# Reading the interface between a minibinder and a DUF86 protein

Target, a DUF86 domain-containing protein from Cyanobacteriota: MITDRDRQSLVDIINSITLAGEYLQHKSQADFEQDPILQDAIIRRIEIVGEAAARLSETARNEMQAVSWKQIIGMRNIMIHQYDRVDLQLVWDTVTQAFPRLIQSLQPYL

Starting minibinder, 66 residues: SNLTEEEKEERREALRRRAEALDVQVDALIFLLAGEGASEEELRAVEEHKERRMREIQRQMAEVNA

Computed backbone of the complex, before any changes:
Amino acid sequence: MITDRDRQSLVDIINSITLAGEYLQHKSQADFEQDPILQDAIIRRIEIVGEAAARLSETARNEMQAVSWKQIIGMRNIMIHQYDRVDLQLVWDTVTQAFPRLIQSLQPYL
Amino acid sequence: SNLTEEEKEERREALRRRAEALDVQVDALIFLLAGEGASEEELRAVEEHKERRMREIQRQMAEVNA
């Protein structure tokens, strides 16, 4: 059973994903790759997503096994510890392609 | 270039970390896209990007070892 605390963590994930999409609205991939301030903002959203994912109970993650929680949490670790090794094309694709799909996957549990 | 063994090992470690970071990012992206019905072509594009970046890493590793 997903608790109210787990639902709050899902809301935090959705809010951060939504902000990341808004930051990239009307931007090209080239704009993103040439804008360090925008890059920092997007990476911070991904860190928040990974931290919120790490706060989910084991029960909640097990009920949502279609979502790759382990890999989402791993992304946060790269953003924090290996920032200079982040592949910006993959960050762009994550925000513009994967995150909208993740929002849809989380809706049934809100 | 004739790097010290310490300098070579530092570069090898940086390249290993880069490969590990690439794997994590690609796995997360492919898993999310595949679970939500992305086309085979979309998934292939991510794999091709991974292959290009891995070849770059392998080339740099060979240069360190030369």

The target site spans helices and loops from A66 to S105. It mixes nonpolar residues, such as M75, I78 and L90, with charged ones, including R85, D87, D93 and R101. The binder faces it with two helices.

Every structure and every effect on binding described here is computed, with none measured. Each step is compared with the parent sequence, meaning the best design so far, and all replacements are in the binder.

## Step 1: Q25R

Q: What does Q25R, in helix 1, do to predicted affinity?

A: It falls sharply. Q25 hydrogen-bonds to the backbone of target D87 and rests against target L90. Arginine is longer and charged, so it may not fit that arrangement, although the variant cannot be placed reliably enough to tell. Q25 stays.

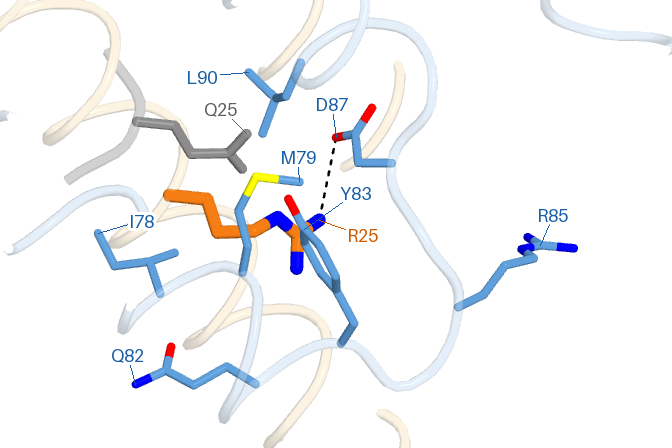
Q25R near target I78, M79, Q82, Y83, R85, D87 and L90, with the old side chain gray, the new one orange and target residues blue. In every panel, a dashed line is a polar contact in that particular model; some don't hold up in repeat predictions, and the text doesn't count them.

## Step 2: A14Q

Q: How does A14Q, earlier in helix 1, compare with the parent sequence?

A: Predicted affinity is about the same. Alanine only grazes target R85, and glutamine does likewise. A longer neutral side chain appears to add nothing useful, so A14 remains.

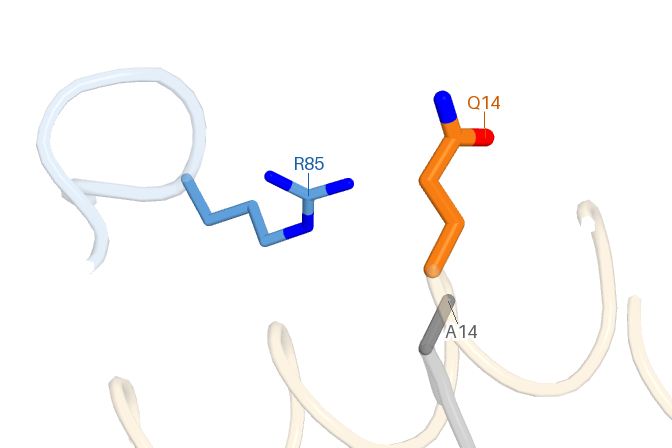
A14Q beside target R85.

## Step 3: D27L

Q: D27L trades an acid in helix 1 for a nonpolar side chain. What follows?

A: The calculation shows no real preference. Leucine lies against target Q71, which aspartate only brushes, but the closer contact brings no evident benefit. The parent sequence keeps D27.

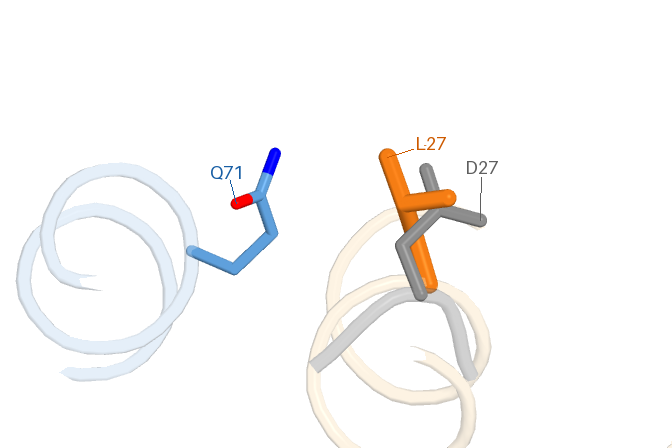
D27L beside target Q71.

## Step 4: R18P+L22Q

Q: What is expected of R18P+L22Q, both in helix 1?

A: The pair is expected to reduce affinity and is dropped. In the parent sequence, R18 leans on target R85, while L22 lightly touches target D87 and L90. The variant has no dependable placement. Proline lacks the backbone NH used in helical hydrogen bonding and is a plausible cause, but neither replacement is tested alone.

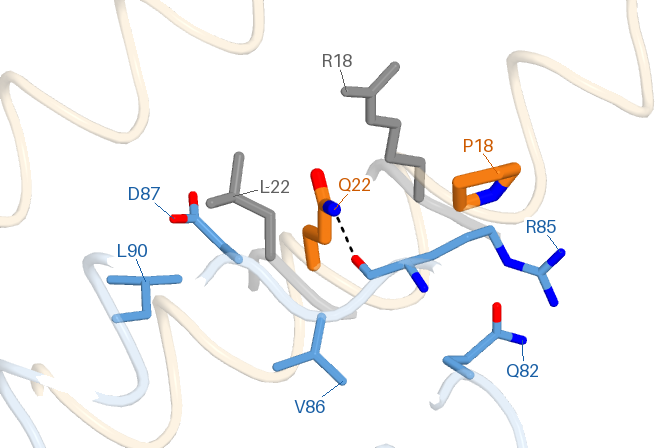
R18P+L22Q with target Q82, R85, V86, D87 and L90.

## Step 5: L29K

Q: How does the calculation treat L29K, which adds a positive charge to helix 1?

A: It strongly disfavors the replacement, and L29 is retained. Leucine sits against target D93, so lysine might seem a natural partner for that acid, yet the variant's binding geometry is uncertain. Perhaps the surroundings, including target L90 and V91, are too nonpolar to accommodate a charge.

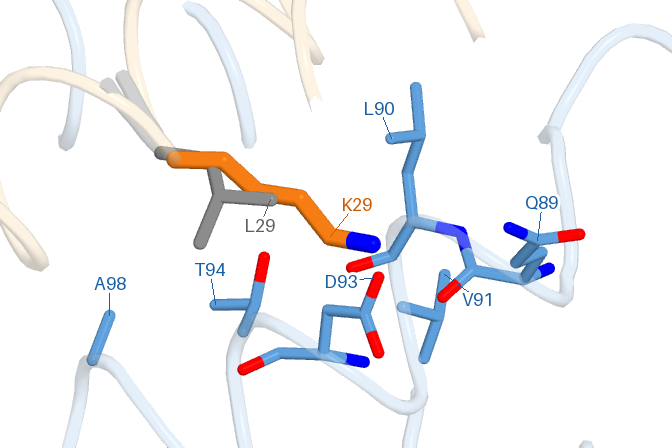
L29K laid onto the earlier design's pose, with target Q89, L90, V91, D93, T94 and A98.

## Step 6: Q25N

Q: Q25N keeps the amide but shortens the side chain by one carbon. What is the effect?

A: Predicted affinity is far lower, so Q25 stays. The model gives no trustworthy arrangement for this complex. Asparagine may fall short of the target D87 backbone and lose contact with target L90. Together with Q25R, this suggests that both reach and chemistry matter here.

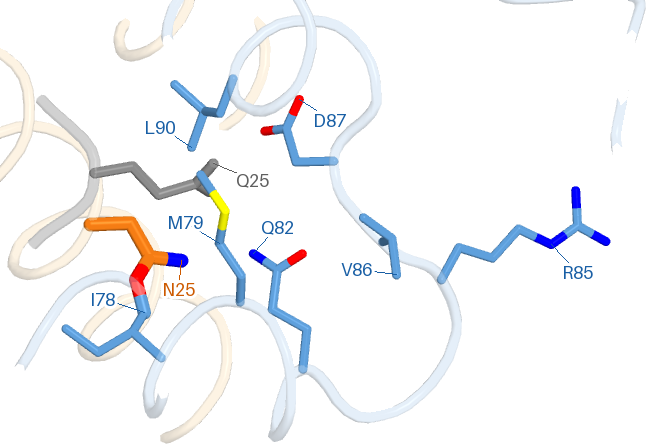
Q25N with target I78, M79, Q82, R85, V86, D87 and L90.

## Step 7: R17L

Q: What happens when R17L takes a positive charge off helix 1?

A: Predicted affinity rises, and R17L enters the parent sequence. Arginine lies against target R85, whereas leucine contacts both R85 and target Q82. Leucine probably covers the hydrocarbon portions of these side chains without the cost of bringing like charges together.

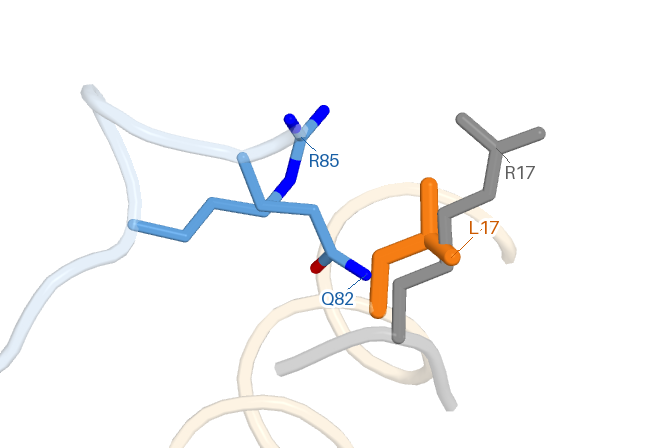
R17L with target Q82 and R85.

## Step 8: E42I

Q: How does E42I, in helix 2, fare?

A: It is disfavored by the calculation, and E42 is kept. Glutamate forms a salt bridge with target R101, while isoleucine only skims target Q97 and R101. Binder L17, V24 and F31 also lose their respective contacts with target Q82, G74 and S68. The charge pair may therefore help seat the binder as a whole.

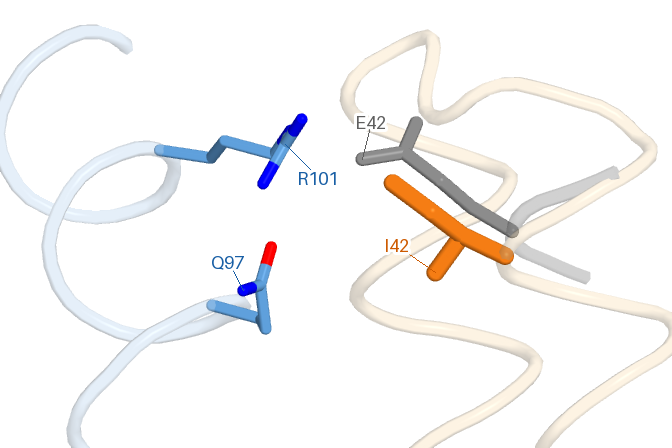
E42I with target Q97 and R101.

## Step 9: E36Q

Q: E36Q turns an acid in helix 1 into its amide. Where does predicted affinity go?

A: It rises, and E36Q is carried forward. Both residues rest against target R101. In this model, the hydrogen bond from position 36 to target S105 disappears, as does one between binder H49 and target Q89. These contacts do not explain the gain.

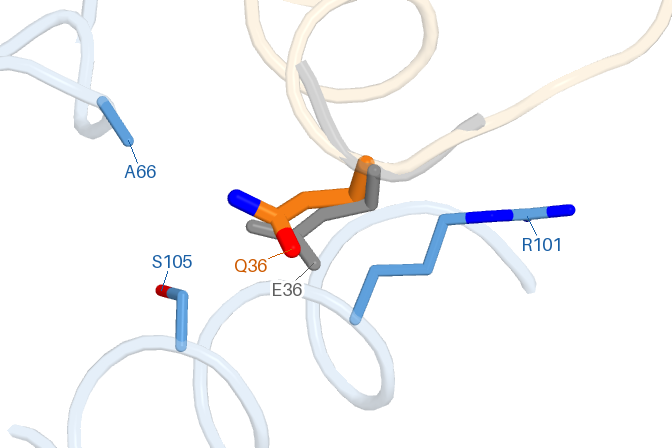
E36Q with target A66, R101 and S105.

## Step 10: Q25W

Q: What does the large aromatic replacement Q25W do?

A: Predicted affinity is lower, leaving Q25 in place. Tryptophan contacts target I46, M75, I78, M79, L90 and V91 and hydrogen-bonds to target T94, but gives up the bond to the target D87 backbone. Binder L17 loses contact with target R85, and binder E20 and D27 lose hydrogen bonds to target Q82 and Q71. The broad nonpolar contact apparently cannot make up for glutamine's specific fit.

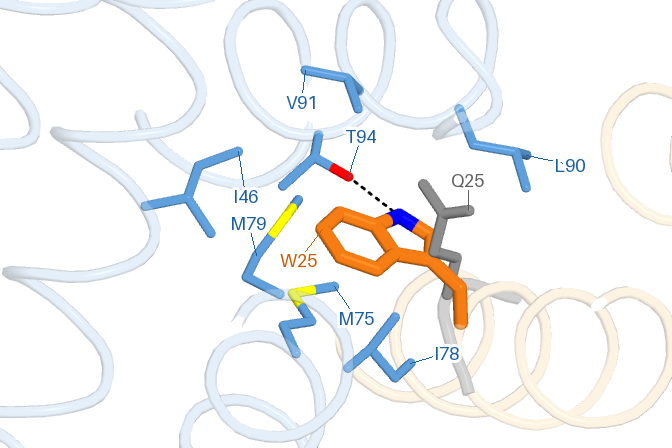
Q25W with target I46, M75, I78, M79, L90, V91 and T94.

## Step 11: A28S

Q: A28S adds a hydroxyl to helix 1. How does it compare?

A: It is expected to reduce affinity, so A28 remains. Alanine nestles against target Q71 and M75, while serine keeps only Q71. Contacts shift elsewhere too: binder L32 gains target M75, but binder L17 and E20 lose target Q82. A hydroxyl may be poorly suited to the close space beside methionine.

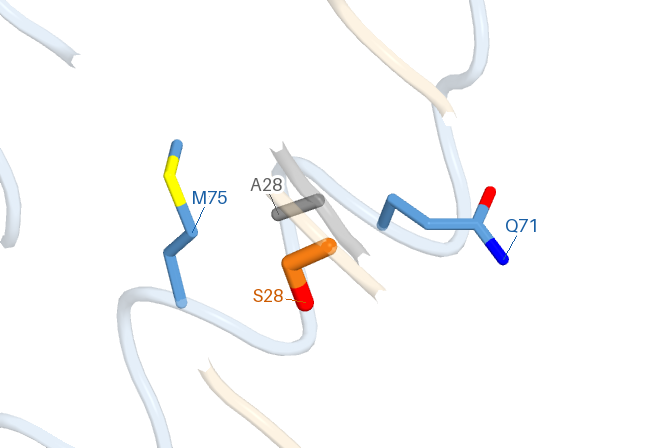
A28S with target Q71 and M75.

## Step 12: D27H+H49L

Q: What results from D27H+H49L, one replacement in each helix?

A: Predicted affinity falls, and neither is kept. H27 touches target Q71 without the hydrogen bond that D27 makes in the current parent sequence. L49 keeps contact with target Q89 and L90 but loses histidine's hydrogen bond to target D87. New hydrogen bonds from binder Q36 and R53 seem not to compensate. The loss cannot be assigned to either replacement alone.

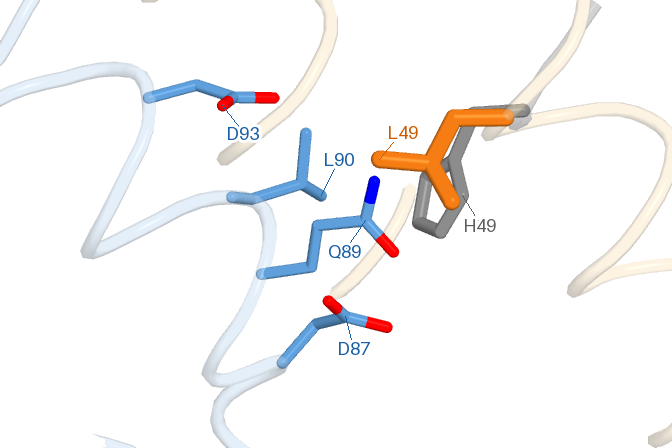
H49L with target D87, Q89, L90 and D93.

## Step 13: A14D

Q: How does the calculation respond to A14D, which adds a negative charge to helix 1?

A: It favors the replacement, and A14D joins the parent sequence. Aspartate forms a salt bridge with target R85, which alanine scarcely reaches, although binder E20 loses its hydrogen bond to target Q82. Since neutral glutamine makes no difference here, charge is the likely source of the gain.

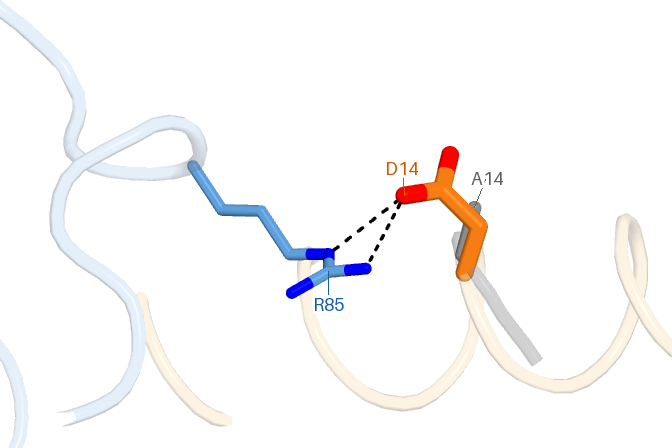
A14D beside target R85.

## Step 14: F31T

Q: F31T swaps a ring in helix 1 for a small polar side chain. What is predicted?

A: Predicted affinity holds about level, and the parent sequence is unchanged. Phenylalanine lies against target S68 and Q71. Threonine keeps the Q71 contact and hydrogen-bonds to S68, suggesting that the ring is dispensable.

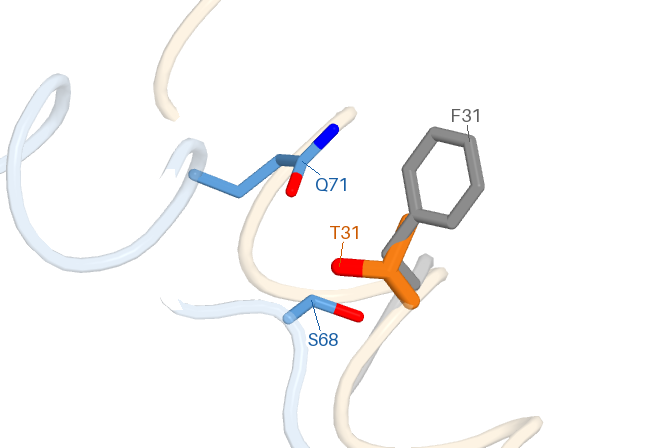
F31T with target S68 and Q71.

## Step 15: R53V

Q: What is the effect of R53V, in helix 2?

A: Predicted affinity hardly moves, and R53 stays. Arginine forms a salt bridge with target D87, which valine only brushes. This bridge appears to matter less than the one made by binder E42, possibly because binder Q25 and H49 already engage D87.

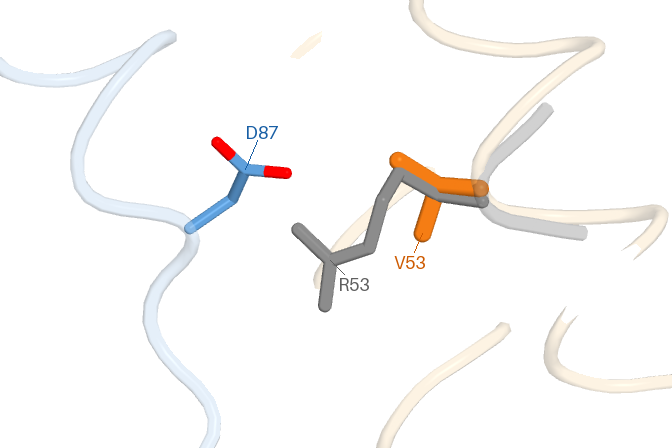
R53V beside target D87.

## Step 16: L17W

Q: How does the bulkier L17W compare with the parent sequence?

A: Predicted affinity is essentially unchanged, so L17 is retained. Tryptophan meets the same target residues, Q82 and R85, and binder D14 gains closer contact with R85. Leucine seems to supply enough nonpolar surface already.

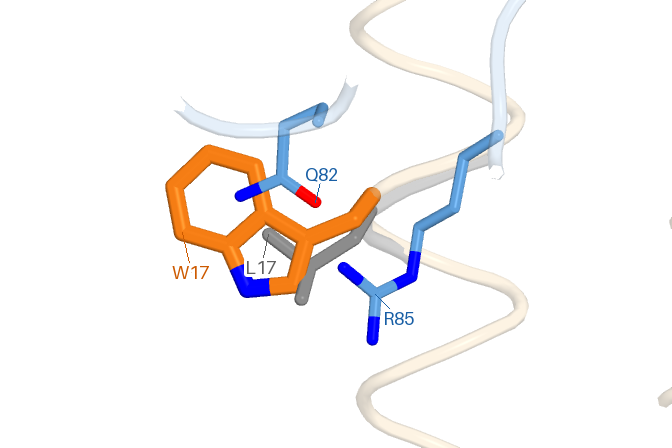
L17W with target Q82 and R85.

## Step 17: V26A+F31A

Q: V26A+F31A trims two side chains in helix 1. What is the outcome?

A: The pair is expected to enhance affinity, and both are adopted. A26 only grazes target L90, where valine makes fuller contact. A31 still touches target Q71 and makes a backbone hydrogen bond to target S68. Binder E20 regains its bond to target Q82 and binder L22 settles against target D87, while binder V24 loses target G74. Smaller side chains may let the helix seat differently, but neither replacement can take the credit alone.

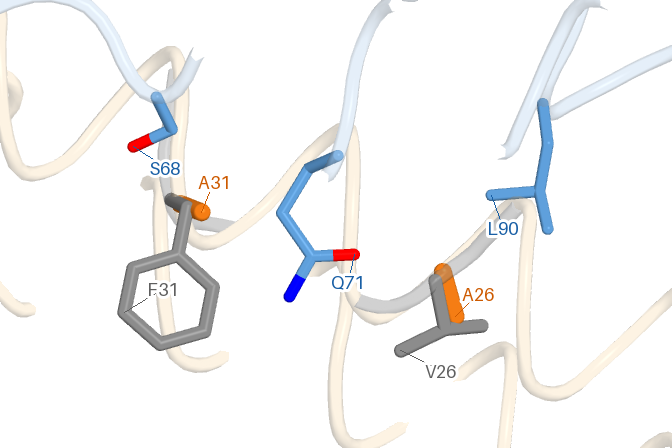
V26A+F31A with target S68, Q71 and L90.

## The resulting design

The best design overall carries A14D+R17L+V26A+F31A+E36Q, and its predicted affinity is far higher than that of the start. Its interface is modelled with confidence. Here binder Q36 does hydrogen-bond to target S105, so that bond's absence in step 9 is not inherent to glutamine.

Final sequence: SNLTEEEKEERREDLRLRAEALDVQADALIALLAGQGASEEELRAVEEHKERRMREIQRQMAEVNA

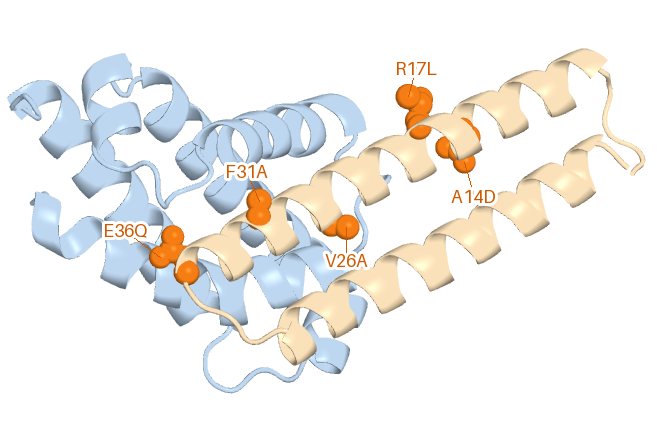
The whole final complex, with the target pale blue, the binder pale orange and the side chains that differ from the start as orange spheres.

## What this target wants from a binder

At the centre of helix 1, the predictions favor glutamine at 25, reaching the target D87 backbone, alanine at 28 against target M75, and leucine at 29 against target D93 and T94. Binder A21, V24, L32 and L33 add nonpolar contacts, though none is varied.

Near target R85, the calculation prefers an acid at binder position 14 and a nonpolar residue at 17, where bulk beyond leucine adds nothing. Near target R101, it prefers glutamate at binder position 42 but neutral glutamine at 36, so a nearby opposite charge is not a sufficient guide. Alanines at 26 and 31 are favored as a pair, while the salt bridge from 53 appears optional.

The predictions most strongly disfavor arginine or asparagine at 25 and lysine at 29. They also argue against tryptophan at 25, serine at 28, isoleucine at 42, and the combinations R18P+L22Q and D27H+H49L.